# Reading the interface between a nanobody and a DUF1330 protein

The starting design is a nanobody of 124 residues that sits against a DUF1330 domain-containing protein from Cyanobacteriota, using all three CDR loops and part of its framework. Every structure and outcome here is a computed prediction, and none comes from an experiment.

Target sequence: MDAQYSLSVCAIEARPWVIVLIQPNAQRSDLVRFRNRQDAQDHLRALQRFMPKTQFELVFDPPAQLSLD

Starting binder sequence: QVQLQESGGGLVQPGGSLRLSCAASGFTSRYSFMSWVRQAPGEGREWVSGILELFGIIDYADSVKGRFTIARDNVKNTLYLLMDSLKSDDTAVYYCAKLDAFGSSSDPSRGISWGQGTQVTVSS

Here is the predicted structure of the unmutated complex.
Amino acid sequence: MDAQYSLSVCAIEARPWVIVLIQPNAQRSDLVRFRNRQDAQDHLRALQRFMPKTQFELVFDPPAQLSLD
Amino acid sequence: QVQLQESGGGLVQPGGSLRLSCAASGFTSRYSFMSWVRQAPGEGREWVSGILELFGIIDYADSVKGRFTIARDNVKNTLYLLMDSLKSDDTAVYYCAKLDAFGSSSDPSRGISWGQGTQVTVSS
């Protein structure tokens, strides 16, 4: 598989905004990823309504291959 | 498009039990979050319980903890609320709600889907 093609596909499909579930034992789990911050923030607000006792955080976690020449 | 259909409500005596069902039709995602919300006459909506089964996360409002059990059947796309030790304060219309994860649906909507509700009445 062409690595250059794979990097181009990764950049197009990048979803660096991740909502993270944080459990009381500090275990961290990625729940869902978004391409843009506003969509992630809207979803976070909905999650907090659906699971108000659960701790969620929004984190920026871009792919390692997401760079511009 | 996702549609939610609640059933199982009814009239029950204090101390009784009911099982509510919420059948989801259309596309569902393993990242979908589901919850039960209730509304008593003349009051705002009160969150009851929520589930994200993929990560084993289940929460309950303090007023129902120990009495209510939420469960999801992913094969049938059905959400349940098992209600035991019912009290008059539990009288309400119970709504099923679903939050679709962004990017897991062909529908661009990121909104909340609501059912029509099912009436639960606890009266002697």

Residues are numbered sequentially along each chain, without an antibody numbering scheme. The binder's CDR3 lies on a helical stretch of the target, with Ala97, Leu99 and Ile112 gathered around the target's Phe50. In CDR2, Phe55 and Ile57 cover the target's Leu21 on a strand. Nearby, the binder's Tyr60 makes a backbone hydrogen bond and its Asp62 a salt bridge, both to Lys53 in a target loop.

## CDR1, between strand and helix

The first design makes the replacement Phe33→Leu in CDR1, where the phenylalanine rests on the target's Leu31 and Leu47. The variant's affinity is estimated to be higher than that of the start, and it becomes the best design so far. Leu33 lies against the target's Phe50 and Met51 instead. The binder's Val37 and Trp47 also gain packing on Phe50, and its Tyr31 gains a hydrogen bond to the target's His43. The smaller side chain may let the surrounding surface settle closer to the helix.

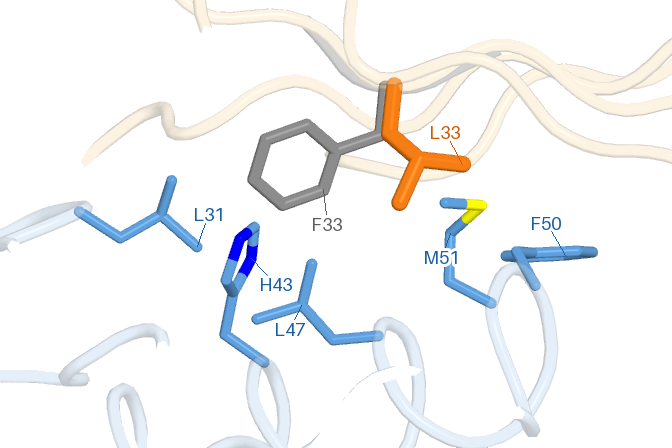
Phe33→Leu near the target's Leu31, Leu47, Phe50 and Met51, with the old side chain in gray, the new one in orange and target residues in blue. Here and below, any dashes link polar atoms that lie close in one sampled model; a bond that most other predictions lack is treated as absent in the text.

With Leu33 in place, the next design tries Tyr31→Trp. The binder's tyrosine touches the target's Leu31 and hydrogen-bonds to His43. The predicted outcome is a loss of binding, so Tyr31 stays. Tryptophan keeps the Leu31 contact but lacks the hydrogen bond. The binder's Val37 and Ala101 also come away from the target's Phe50 and Val32, respectively, suggesting that the larger ring disturbs the fit beyond its own site.

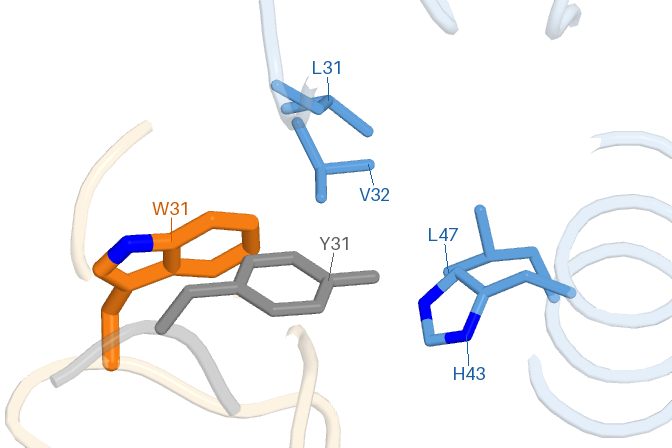
Tyr31→Trp beside the target's Leu31, Val32, His43 and Leu47.

## CDR3 at the helix and CDR2 at the target loop

Leu99→His alters a CDR3 residue that contacts the target's His43, Ala46, Leu47 and Phe50. This design is predicted to be a far poorer binder than the best design so far and is dropped. It has no reliable placement on the target, so its contacts cannot be read. A plausible reason is that burying a polar imidazole on this largely nonpolar face costs hydrogen bonds to water without replacing them.

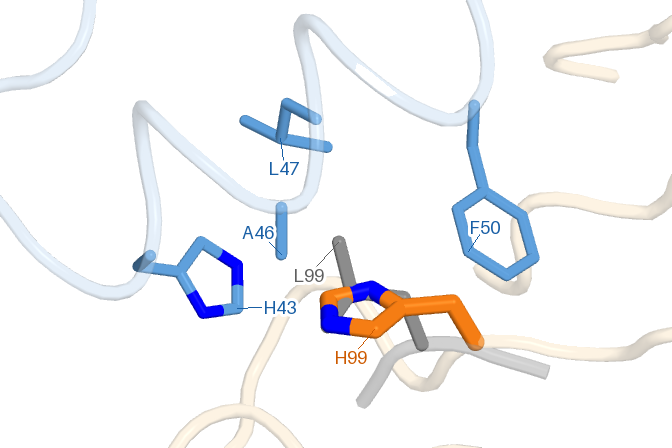
Leu99→His with the target's His43, Ala46, Leu47 and Phe50.

In CDR2, Leu52→Tyr replaces a side chain that only grazes the target's Leu31 and Met51. Affinity is estimated to be far lower than that of the best design so far, and Leu52 is kept. No trustworthy bound arrangement emerges. The leucine may occupy a space, or support a loop shape, that a large ring with a hydroxyl does not suit.

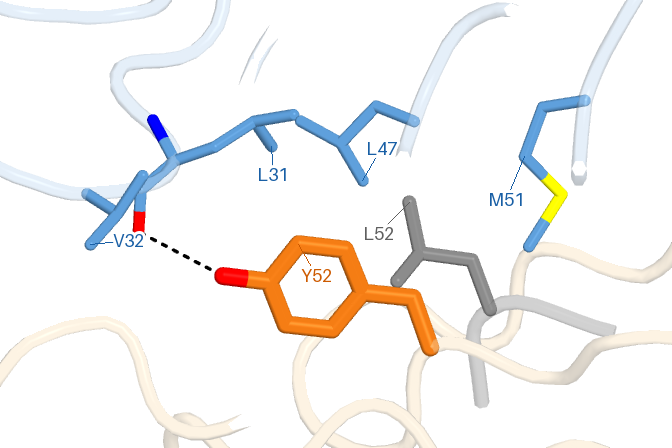
Leu52→Tyr near the target's Leu31, Val32, Leu47 and Met51.

Asp100→Asn removes a negative charge from a CDR3 residue in slight contact with the target's His43. The computed outcome is a loss of binding, and the aspartate remains. Asparagine touches His43 just as lightly, while the binder's Val37 loses its packing on the target's Phe50. The local contacts do not explain the result, though the charge might help to hold CDR3 in shape.

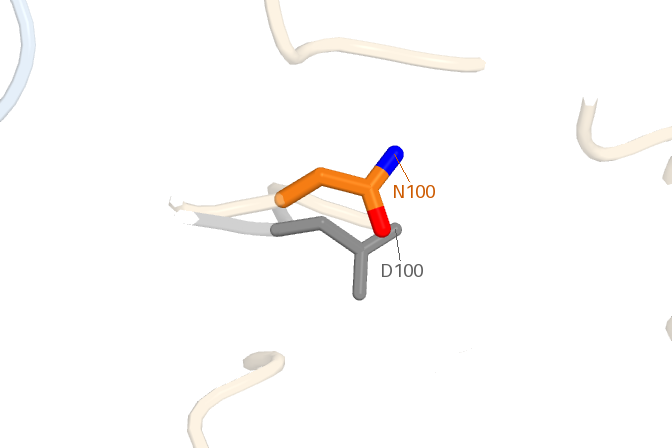
Asp100→Asn, with no target residue near enough to be drawn.

Leu52→Thr puts a small, polar, branched residue where the binder's leucine brushes the target's Leu31 and Met51. The design is expected to bind far more poorly than the best design so far and is set aside. It cannot be placed on the target with confidence. Since a larger and a smaller replacement both fare badly, and both add a hydroxyl, leucine's shape or its nonpolar character probably matters more than its light contacts suggest.

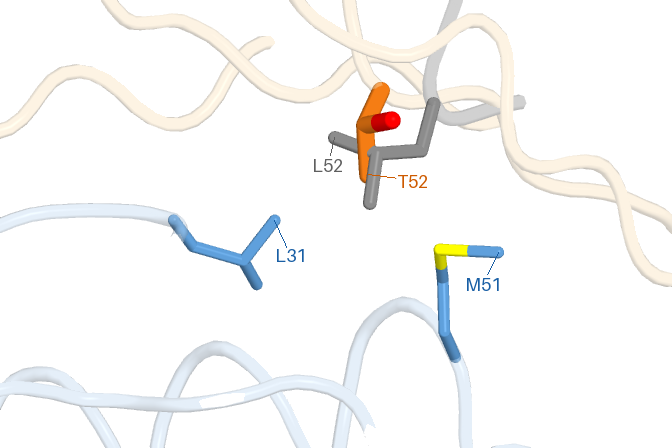
Leu52→Thr beside the target's Leu31 and Met51.

Asp59→Arg reverses the charge of a CDR2 residue lying against the target's Lys53. The variant's estimated affinity falls far below that of the best design so far, so Asp59 stays. There is no dependable structure of the complex to inspect. Electrostatics offers a likely explanation: aspartate complements the lysine, whereas arginine brings a bulky positive group next to it.

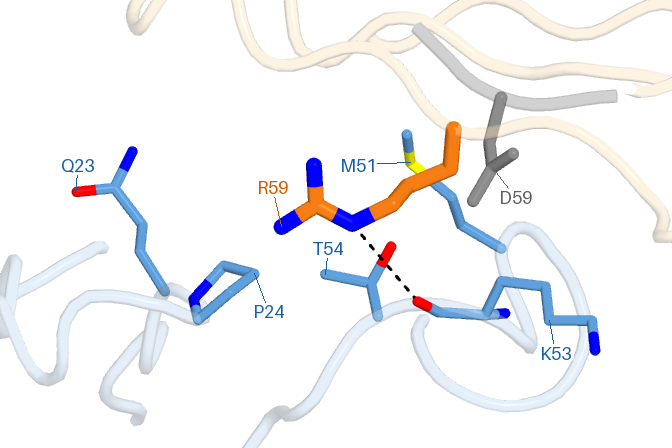
Asp59→Arg with the target's Gln23, Pro24, Met51, Lys53 and Thr54.

## Around the target's Phe50

Ile112→Leu changes the branching of a CDR3 side chain that, in the best design so far, meets the target's Ala46 and Phe50. The predicted outcome is no real change in binding, and Ile112 is retained. Leucine keeps the contact with Phe50 and gives up the one with Ala46, which suggests that touching Ala46 from this position adds little.

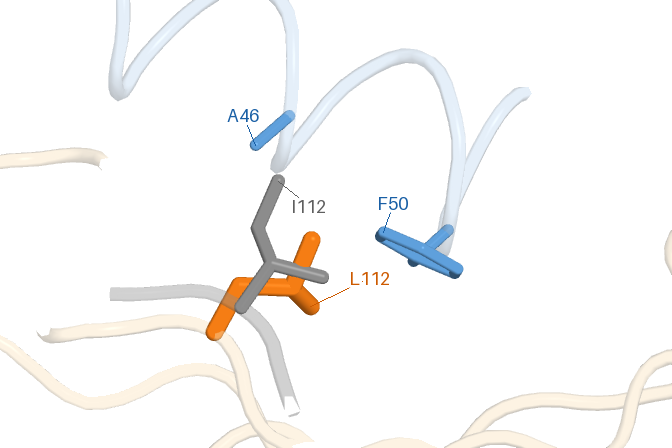
Ile112→Leu next to the target's Ala46 and Phe50.

Leu99→Tyr places a phenol ring where the binder's leucine covers the target's His43, Ala46, Leu47 and Phe50. It is modelled as a poorer binder than the best design so far and is not carried forward. Tyrosine reaches the same residues and adds a hydrogen bond to His43, and the binder's Phe102 gains contact with the target's Leu31. However, the binder's Tyr31 loses its hold on Leu31 and His43, and its Ser35 leaves Phe50. A new hydrogen bond need not be a net gain, and here it may not repay the cost of accommodating the hydroxyl.

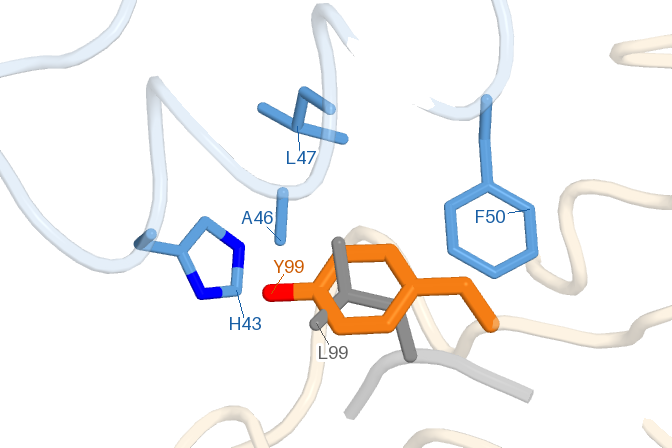
Leu99→Tyr against the target's His43, Ala46, Leu47 and Phe50.

Leu99→Phe offers a plain aromatic ring to the same patch, the target's His43, Ala46, Leu47 and Phe50. Affinity is estimated to be higher than that of the best design so far, and Phe99 is carried forward with Leu33. The ring keeps all of leucine's partners. The binder's Ala101 and Gly103 now make backbone hydrogen bonds to His43, and its Phe102 reaches the target's Leu31. In exchange, the binder's Tyr31 gives up Leu31 and His43, and its Val37 gives up Phe50. The comparison with histidine and tyrosine suggests that this site prefers a wholly nonpolar ring, which may also help the neighboring backbone line up with His43.

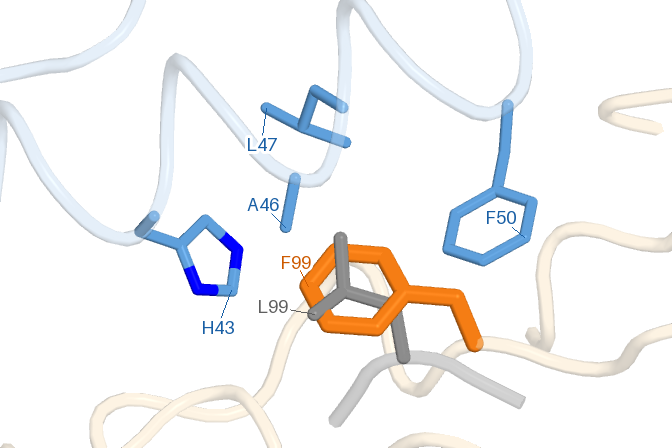
Leu99→Phe with the target's His43, Ala46, Leu47 and Phe50.

On this background, Leu33→Ile reshapes the CDR1 side chain that touches the target's Phe50 and Met51. The computed outcome is a gain in binding, so the best design so far now carries Ile33 and Phe99. Isoleucine has the same partners as leucine, and the contacts alone do not account for the gain. Branching closer to the backbone may give a snugger or less mobile fit.

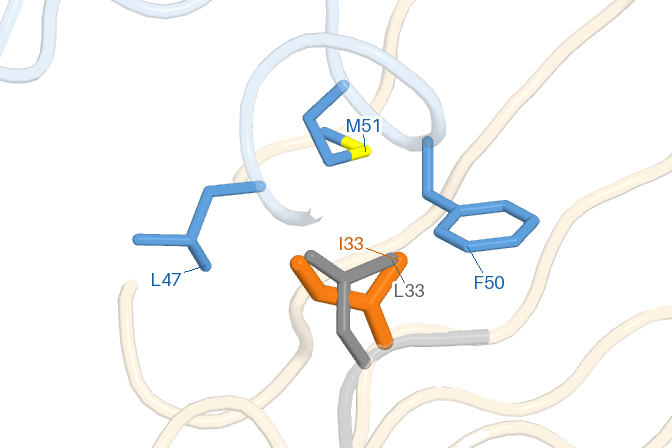
Leu33→Ile near the target's Leu47, Phe50 and Met51.

## Along CDR3 and CDR2

Ser106→His enlarges a CDR3 residue that just reaches the target's Asp39 and Asp42. The design is predicted to be on par with the best design so far, and Ser106 stays. Histidine lies more fully against Asp39, but extra contact with a charged group that is probably well hydrated seems to bring little.

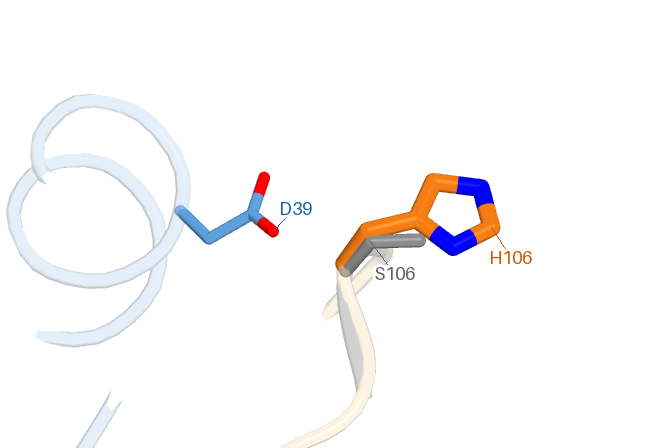
Ser106→His beside the target's Asp39.

Ile57→Met puts a longer, more flexible chain in CDR2, where isoleucine rests on the target's Leu21 and Met51. Its estimated affinity is close to that of the best design so far, which keeps Ile57. Methionine holds on to Leu21 and trades Met51 for the target's Pro24 and Thr54. The two sets of contacts appear to be worth about the same.

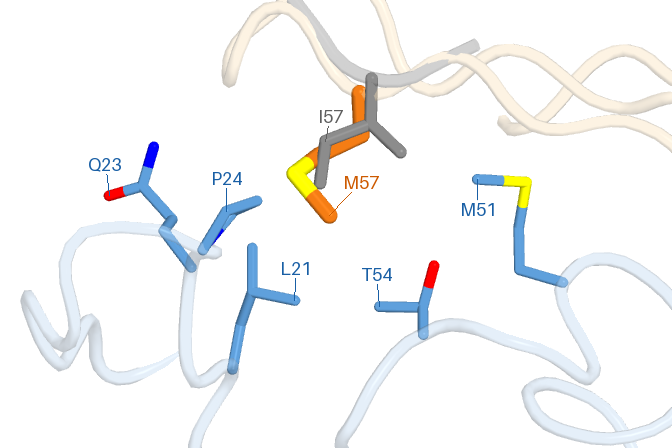
Ile57→Met among the target's Leu21, Gln23, Pro24, Met51 and Thr54.

Phe99→Ser exchanges the CDR3 ring that spans the target's His43, Ala46, Leu47 and Phe50 for a short polar side chain. The predicted outcome is a large loss of binding, and Phe99 is kept. The variant finds no convincing position on the target. Serine presumably leaves the nonpolar face of the helix uncovered, in keeping with the other polar residues tried here, which both rank below leucine and phenylalanine.

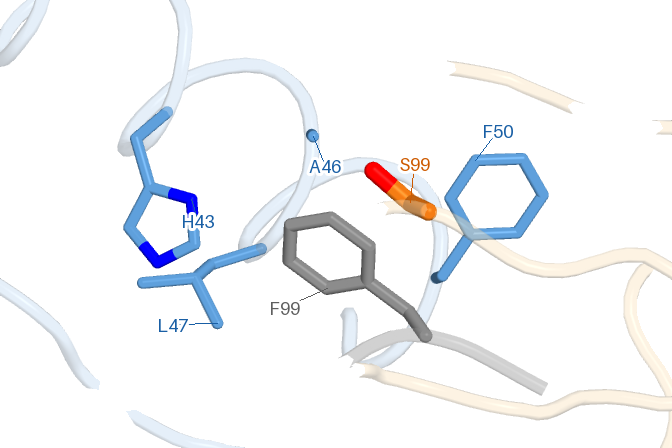
Phe99→Ser with the target's His43, Ala46, Leu47 and Phe50.

Ser105→Phe introduces an aromatic ring at a CDR3 position that skims the target's Phe34. This design is expected to be a far poorer binder than the best design so far, so the serine remains. Its bound arrangement is too uncertain to interpret. The ring may lack room or may change the loop's conformation, so a nearby aromatic residue on the target is no guarantee of useful stacking.

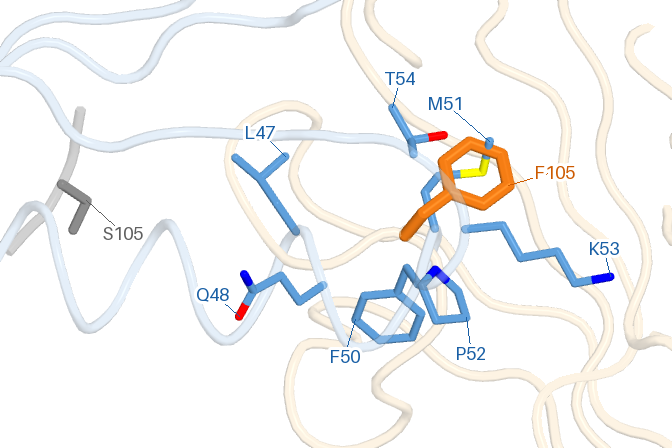
Ser105→Phe, with the variant laid onto the earlier design's pose and the target's Leu47, Phe50, Met51, Pro52 and Lys53 among the residues drawn.

## CDR2, from the target's Met51 to its strands

Ile51→Leu moves a branch in a CDR2 side chain that makes only glancing contact with the target's Met51. Affinity is estimated to be close to that of the best design so far, and the replacement is not adopted. Leucine's contact with Met51 is equally slight, so the target probably senses little difference.

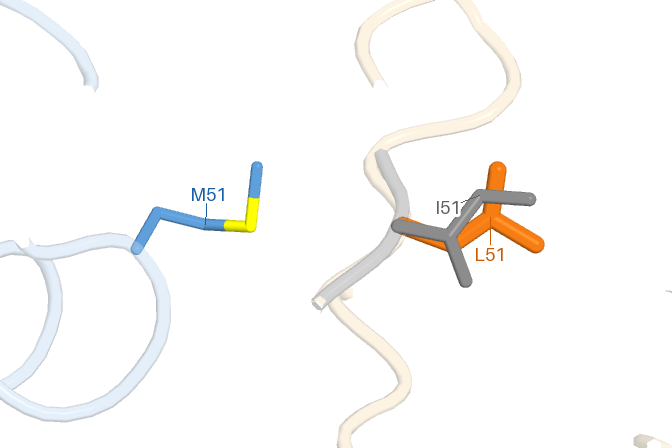
The binder's Ile51→Leu near the target's Met51.

Ile51→Val shortens the same binder residue, at the edge of the target's Met51, by one carbon. The modelled outcome is no real change in binding, and Ile51 stays. Valine also only grazes Met51. Together, the two replacements suggest that this position tolerates modest changes in aliphatic shape.

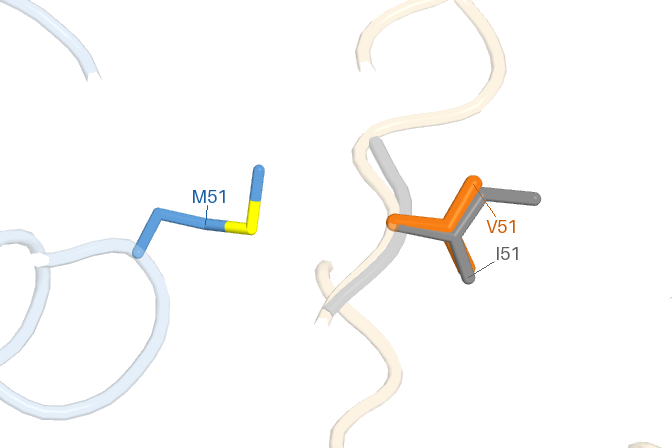
The binder's Ile51→Val near the target's Met51.

Phe55→His puts a smaller, polar ring in CDR2, where phenylalanine lies across the target's Leu21, Ser29 and Leu31. The design is predicted to bind more poorly than the best design so far, and Phe55 is retained. Histidine contacts only Leu21, which the binder's Leu52 now touches as well. That addition apparently does not make up for losing a broad nonpolar cover over the strands.

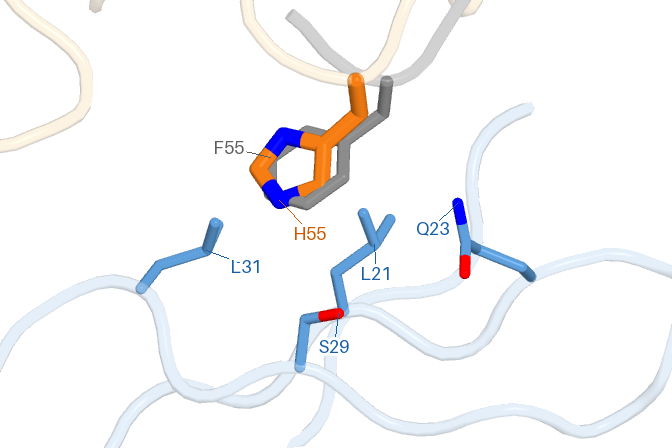
Phe55→His with the target's Leu21, Gln23, Ser29 and Leu31.

## The whole interface

The best design overall differs from the start by Phe33→Ile, reached by way of leucine, and Leu99→Phe. It is predicted to bind far better than the start, with moderate confidence in the modelled interface.

Final binder sequence: QVQLQESGGGLVQPGGSLRLSCAASGFTSRYSIMSWVRQAPGEGREWVSGILELFGIIDYADSVKGRFTIARDNVKNTLYLLMDSLKSDDTAVYYCAKFDAFGSSSDPSRGISWGQGTQVTVSS

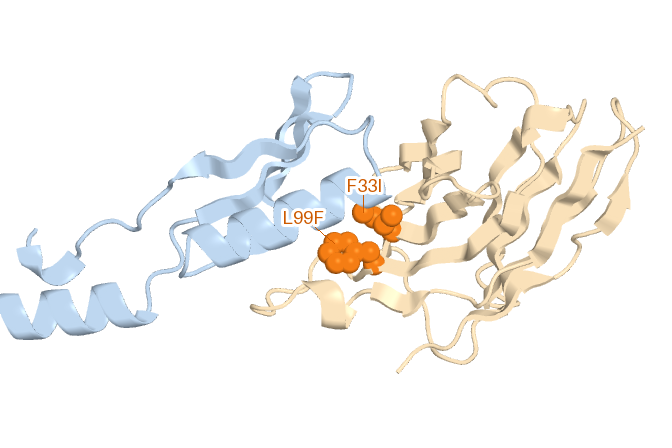
The final complex, with the target in pale blue, the binder in pale orange and the side chains that differ from the start, Ile33 and Phe99, as orange spheres.

The predictions favor a binder that surrounds the target's Phe50 with nonpolar side chains, here Ile33, Trp47, Ala97, Phe99, Ile112 and Trp114. Position 99 does best with a large hydrophobic ring along the helix. Position 33 prefers a smaller aliphatic residue, with isoleucine ahead of leucine and both ahead of phenylalanine. Over the target's strands, the binder's position 55 favors phenylalanine over histidine, and position 52 favors leucine despite its slight contact.

Polar contacts border this core. The binder's Ser35 and Trp47 hydrogen-bond to the backbone of Phe50, and its Ala101 and Gly103 make backbone hydrogen bonds to the target's His43, although none of these binder residues is varied. The target's Lys53 appears to want acidic neighbors, supplied by the binder's Asp59 and Asp62. Binder positions 51, 57 and 112 accept similar hydrophobic residues, and position 106 accepts histidine, all without predicted gain.

The predictions weigh against polar side chains at binder positions 99 and 55, tyrosine or threonine at 52, arginine at 59, asparagine in place of Asp100, and added aromatic bulk at 31 or 105. Above all, they favor close nonpolar packing on the target's helix, with each side chain sized to its place.